A minibinder against a PadR family transcriptional regulator

The starting design was a helical minibinder of 80 residues, set against a bacterial transcriptional regulator of the PadR family. Binding was never measured, and all structures and effects described here are computed predictions.

Target sequence: MKRAEEFLPLSQATYYILLSLREVRHGYGIIKDVEEISHGEVSMGPGTLYGALGKLEKQSIITKSKEIKGDRRKFYELTFLGKEVLLLEFKRLNSLVDNAKEYIEQLEGENNDNKEV

Starting design: MEEFIEVLFEELEEYGEQGENTIDMIAGANEDKPLTLSEIRNILLSFITAFPEAFGGMESAETVDEIVEKSEETLEELNS

A model of the two together, with the target as the first chain:
């Protein structure tokens, strides 16, 4: 039995793939949405995407959705485990930001003092 | 180009799972807008580079050329 914590941390690419699968999508649709929501920060080739999708499917994080007759596209969706993995990664990232907040504000204060001087 | 894509899909079916994944990507992209041959070749190259053993383990550009040329020949035979 796999626990969601075992898959963390996610690569940036994997994080955005799971985000794109907040809705059922096919491979091309995932590429487009990942690029769009990341504002171009994450861009991946079709073969690289399918390597990642294959791994995620083997891990039971994603699964193929119901086939549509006459449609050659393959649709994917998050499993229950996949949703847990995505939510835990989001919480992990929030914790990183929250834990650093006080110290980052101190650094910004030092930089502003230097600029004003 | 639609006839070429249909012939290409039949050729790709012979490459197993990665052939089917390549079909998925081309079909999705072609649904969004008409593809050029250059765009199709780029998609083929991406899959063959990522999964060389699935496509025979040959040099990637040569494998792309063989698949495209075989599809063009098949299309010519169908239209003759």
């Amino acid at each position: 039995m796999k626990r969601a914590e075992e898959f963390l941390p996610l690569s940036q690419a994997t994080y955005y793939i799971l985000l794109s699968l907040r809705e059922v999508r096919h491979g091309y649709g995932i590429i487009k949405d990942v690029e769009e929501i990341s504002h171009g920060e994450v861009s991946m080739g079709p073969g690289t995407l399918y390597g990642a999708l294959g791994k995620l499917e083997k891990q039971s994080i994603i699964t193929k959705s119901k086939e549509i007759k006459g449609d050659r596209r393959k649709f994917y969706e998050l499993t229950f485990l996949g949703k847990e993995v995505l939510l835990l990664e989001f919480k992990r990232l929030n914790s990183l930001v929250d834990n650093a907040k006080e110290y980052i504000e101190q650094l910004e204060g030092e930089n502003n003092d230097n600029k004003e001087v | 180009m639609e006839e070429f894509i249909e012939v290409l899909f039949e050729e790709l079916e012979e490459y197993g799972e990665q052939g089917e994944n390549t079909i998925d990507m081309i079909a999705g992209a072609n649904e969004d807008k008409p593809l050029t041959l250059s765009e199709i070749r780029n998609i083929l190259l991406s899959f063959i580079t990522a999964f060389p053993e699935a496509f025979g383990g040959m040099e990637s550009a040569e494998t792309v050329d063989e698949i495209v040329e075989k599809s063009e020949e098949t299309l010519e035979e169908l239209n003759s």

The binder's second helix supplied much of the interface, placing M25 among target residues G27, Y28, I31, P46 and Y50. Its third helix lay over the target's P46 and G47, while binder residues F9, E13, E20 and I23 gathered around R72 in a target loop.

The first mutant changed D to S at position 24, in the binder's second helix, and was predicted to improve binding greatly. Like aspartate, serine hydrogen bonded to the target's Y50 and K74 backbone and lay against R73 and K74, but it no longer packed against Y50. A small, neutral side chain may have made these bonds with less crowding and without burying a charge. This mutant became the current lead.

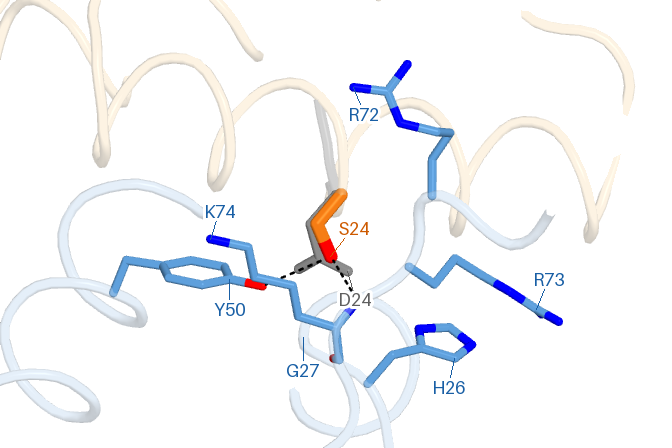
D to S at position 24 near target Y50, R73 and K74, with the old side chain gray, the new one orange and target residues blue. Here and below, any dashes link polar atoms that lie close in one sampled model; the description keeps to bonds found in a majority of the models.

With D to E at position 32, further along that helix, predicted binding was essentially unchanged. Glutamate kept the salt bridge to target K32 and still touched Y28, but lost the hydrogen bond to that tyrosine. Binder N21 also lost its bond to target K74. Neither bond appeared essential, and the change was not kept.

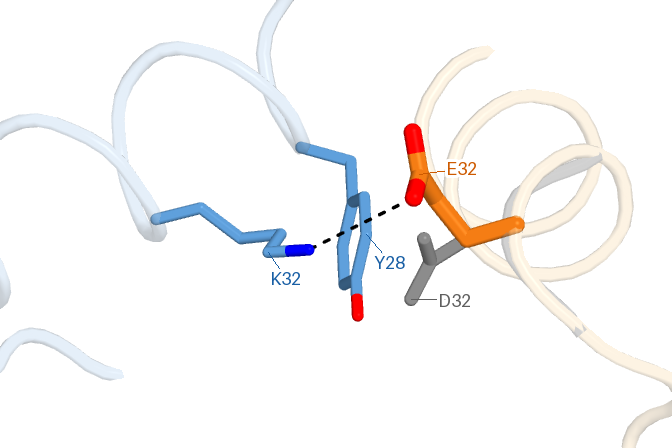
D to E at position 32, with target Y28 and K32.

Changing M to Y at position 25 was predicted to impair binding severely. Methionine had nestled among the target's G27, Y28, I31, P46 and Y50, whereas the mutant could not be placed reliably. A rigid ring was probably too bulky for the site.

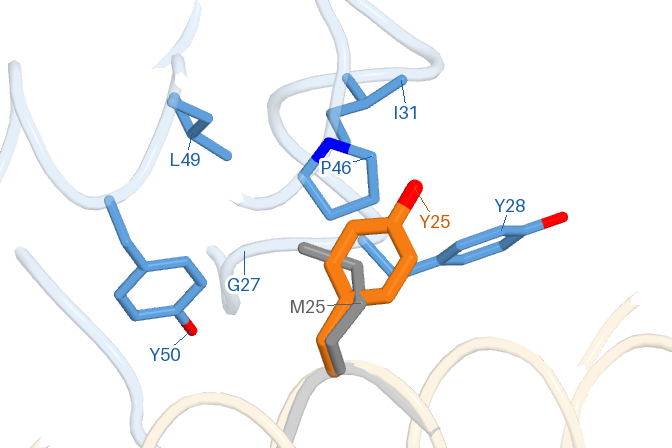
M to Y at position 25, overlaid on the earlier pose with target Y28, I31, P46 and Y50.

G to S at position 28, also in the second helix, reduced predicted binding. Glycine had only grazed the target's H26, Y28 and R73, and serine pressed against them. The added contact may have meant crowding where the helix ran close to the target.

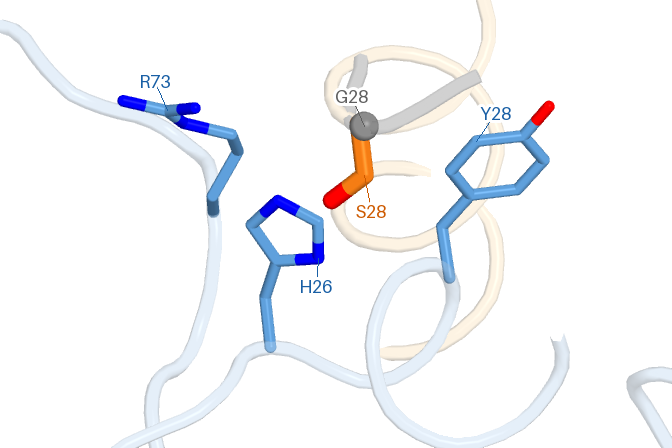
G to S at position 28, with target H26, Y28 and R73.

In the third helix, F to V at position 47 was predicted to be beneficial. Phenylalanine had touched target P46 and Y50, while valine reached only P46. Binder N21 gained a backbone hydrogen bond to target Y50 and binder I43 met target P46, although binder F51 lost contact with target G51. Removing the ring perhaps let neighboring residues settle closer. This mutant, which also carried S24, became the current lead.

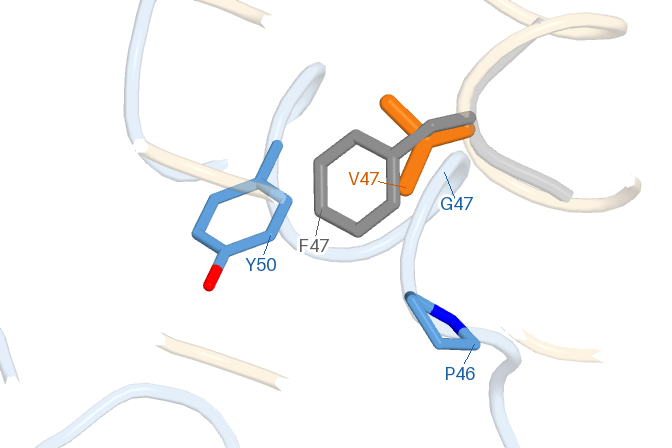
F to V at position 47, with target P46, G47 and Y50.

Predicted binding was greatly reduced by M to L at position 25. Methionine's fit between target Y28, I31, P46 and Y50 gave way to an uncertain binding mode. Leucine is similarly sized and hydrophobic, which suggests that its branched shape was the difficulty.

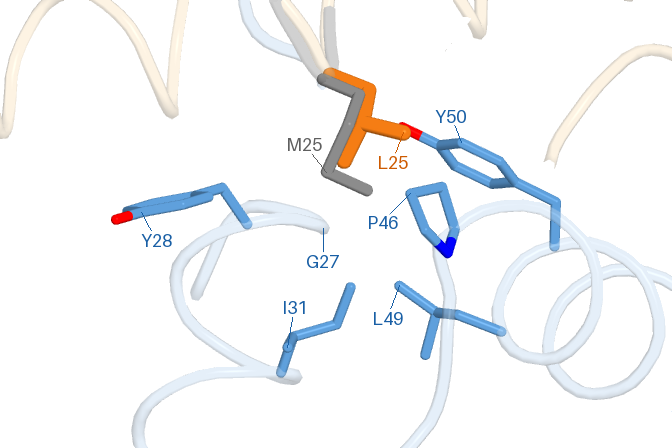
M to L at position 25, overlaid on the earlier pose with target Y28, I31, P46 and Y50.

M to Y at position 25, now tried alongside V47, was again predicted to be strongly deleterious. No dependable complex emerged, so the smaller residue at 47 had apparently made no room for a ring in methionine's pocket.

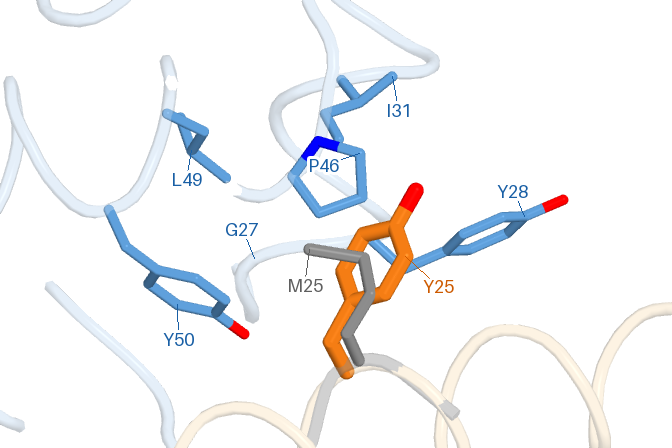
M to Y at position 25, overlaid on the earlier pose with target G27, Y28, I31 and Y50.

F to K at position 51, in the loop after the third helix, was predicted to impair binding sharply. Phenylalanine had rested on target Y50, and the lysine mutant had no well-defined placement. A flexible, charged chain was probably a poor substitute for contact between aromatic rings.

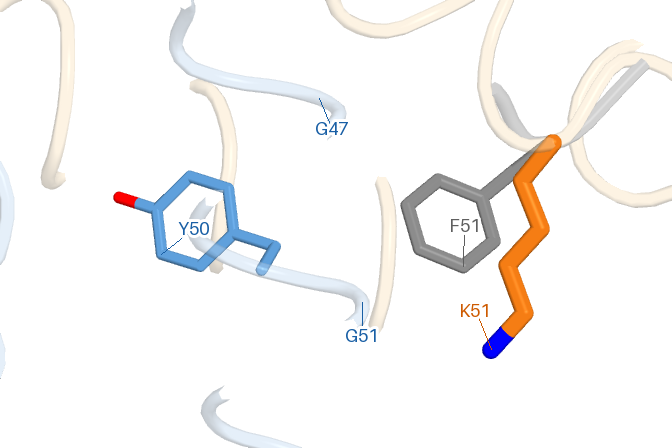
F to K at position 51, overlaid on the earlier pose with target G47, Y50 and G51.

For V to Y at position 47, predicted binding was much reduced. Valine had sat against target P46, but with tyrosine the docking became uncertain. Together with the result for phenylalanine, this suggested that a compact side chain suited the site better than a ring.

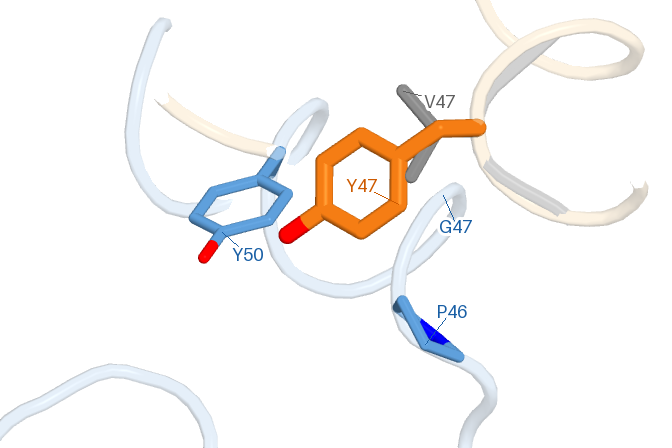
V to Y at position 47, overlaid on the earlier pose with target P46, G47 and Y50.

N to H at position 21, in the second helix, was predicted to be highly deleterious. Histidine retained the packing and backbone hydrogen bond with target Y50 but lost the bond to K74. That bond had disappeared harmlessly with the change at position 32, so the contacts alone did not explain so large an effect.

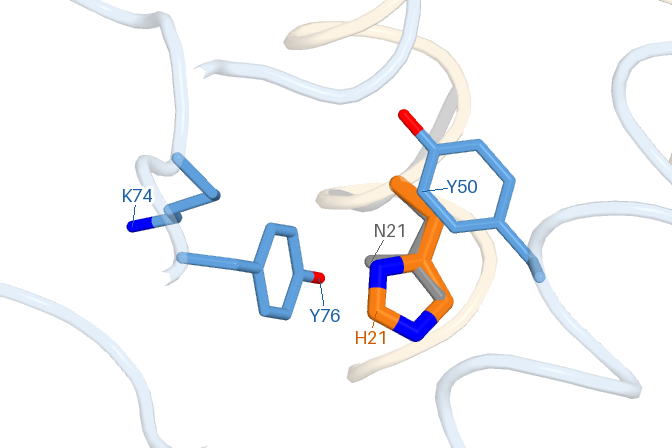
N to H at position 21, with target Y50, K74 and Y76.

In the first helix, E to I at position 13 greatly reduced predicted binding. Glutamate had formed a salt bridge with target R72, and the mutant found no reliable position. Isoleucine cannot pair with a charge, so the arginine was probably less well held.

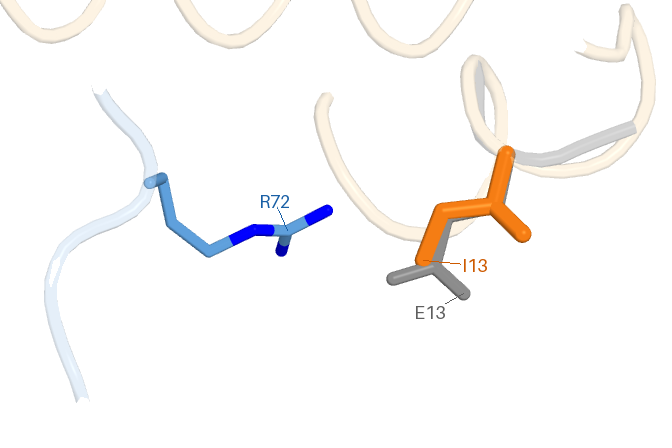
E to I at position 13, overlaid on the earlier pose with target R72.

The change of A to Q at position 29, in the second helix, was predicted to impair binding severely. Alanine had lain against target Y28, while the mutant's orientation was unresolved. A polar amide may have been costly to bury beside that ring.

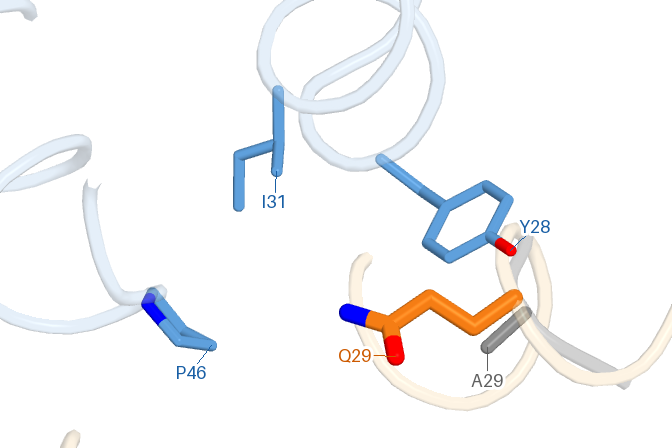
A to Q at position 29, overlaid on the earlier pose with target Y28, I31 and P46.

M to V at position 25 was predicted to be strongly deleterious, and no convincing complex was obtained. Short, branched valine probably could not reach across the pocket between target I31, P46 and Y50 as methionine had.

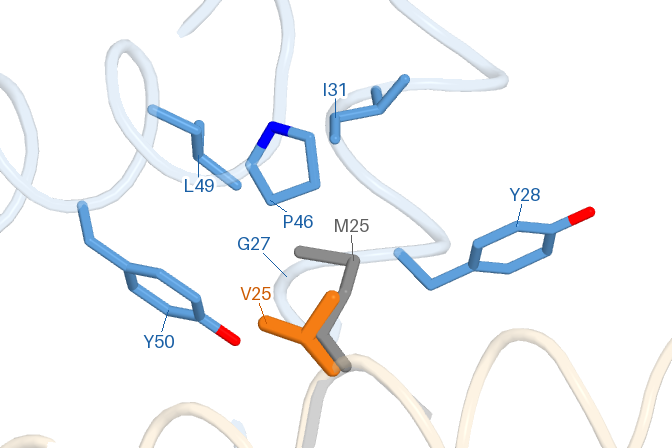
M to V at position 25, overlaid on the earlier pose with target Y28, I31, P46 and Y50.

Q to E at position 18, in the second helix, was predicted to be about neutral. Both side chains merely brushed target Y50. Binder E17 gained a salt bridge to target K64 while binder N21 lost its bond to target K74, possibly an even exchange. The current lead was retained.

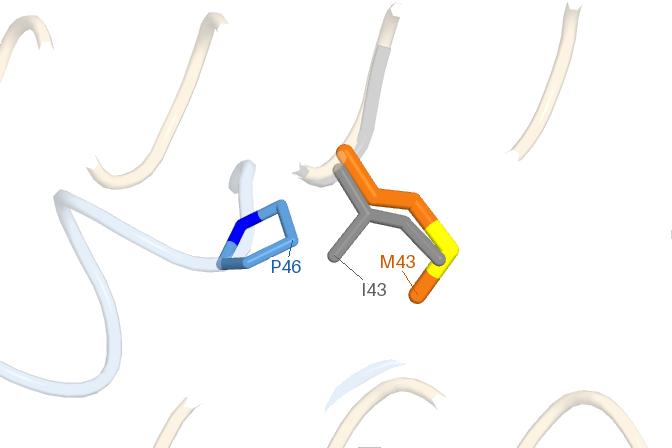
I to M at position 43, overlaid on the earlier pose with target P46.

In the third helix, I to M at position 43 greatly reduced predicted binding. Isoleucine had leaned on target P46, and the methionine mutant could not be docked with confidence. The longer, more flexible chain may have supported the proline less well.

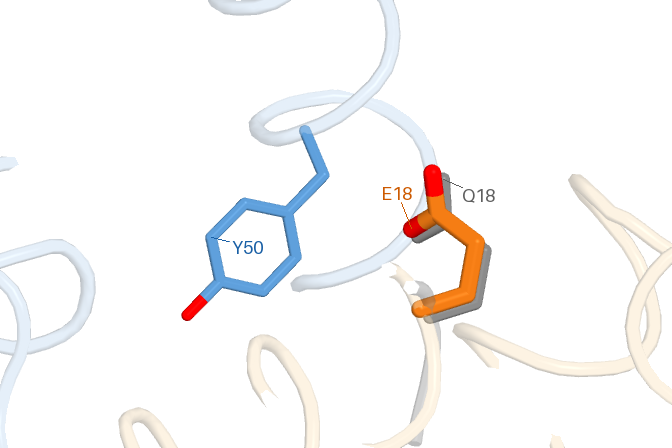
Q to E at position 18, with target Y50.

G to F at position 28 was predicted to impair binding greatly. Where glycine had skimmed target H26, Y28 and R73, phenylalanine left the binder without a credible placement. The penalty exceeded that of serine, consistent with a shortage of space.

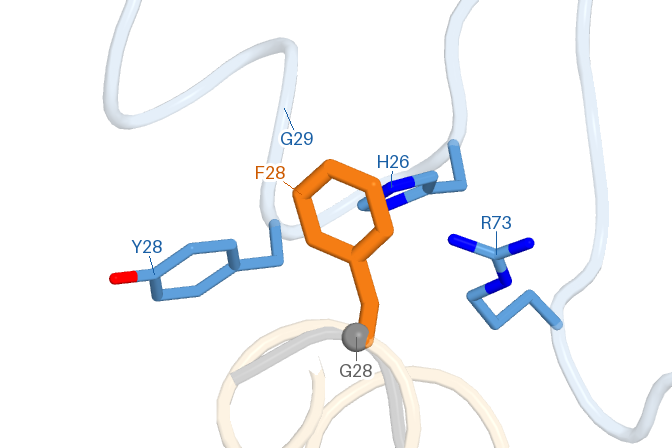
G to F at position 28, overlaid on the earlier pose with target H26, Y28 and R73.

After A to M at position 29, predicted binding was about unchanged. Methionine kept alanine's contact with target Y28, although binder N21 and I43 lost their respective links to target K74 and P46. Since a long side chain was tolerated, glutamine's penalty more likely came from polarity than from size. The change was not carried forward.

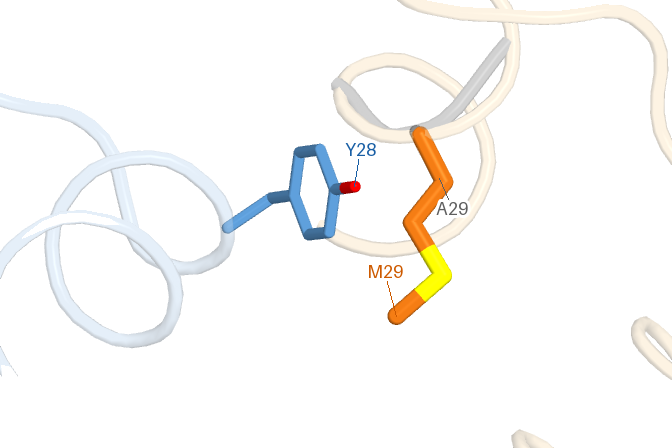
A to M at position 29, with target Y28.

F to A at position 9, in the first helix, was predicted to be highly deleterious. The ring had lain against target R72, and without it the binding mode was uncertain. Aromatic rings pair well with arginine, and this one may also have braced the binder's fold.

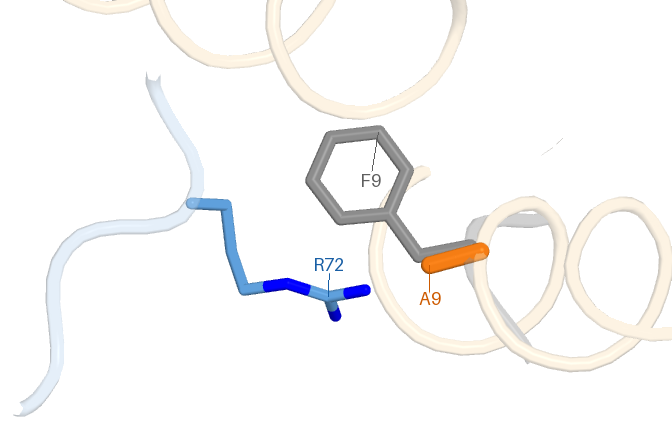
F to A at position 9, overlaid on the earlier pose with target R72.

The best design combined D to S at position 24 with F to V at position 47. Its interface was modelled with confidence, and its predicted binding was greatly improved over the start.

Final design: MEEFIEVLFEELEEYGEQGENTISMIAGANEDKPLTLSEIRNILLSVITAFPEAFGGMESAETVDEIVEKSEETLEELNS

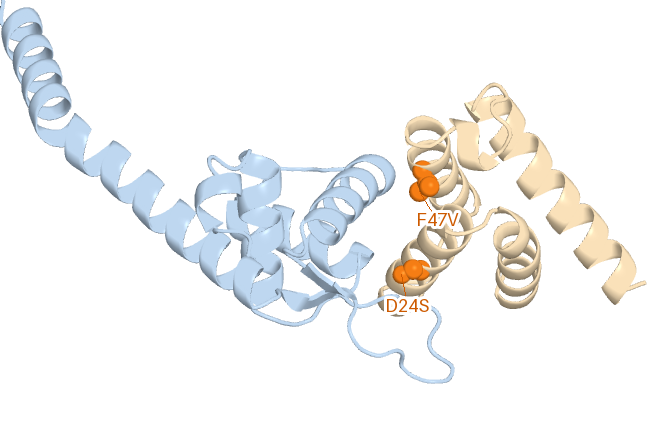
The final complex, with the target pale blue, the binder pale orange and the changed side chains at positions 24 and 47 as orange spheres.

Against this target, the predictions favor a flexible, unbranched methionine at binder position 25, flanked by serine at 24 and asparagine at 21 near the target's Y50 and K74. They favor holding target R72 with an aromatic ring at binder position 9 and an acid at 13, covering target P46 with isoleucine at 43 and compact valine at 47, and meeting target Y50 with phenylalanine at 51. Binder position 28 is best left as glycine, while 29 accepts alanine or methionine and 32 either acid. The predictions disfavor branching or a ring at 25, histidine at 21, added bulk at 28, glutamine at 29, aromatic rings at 47 and lysine at 51.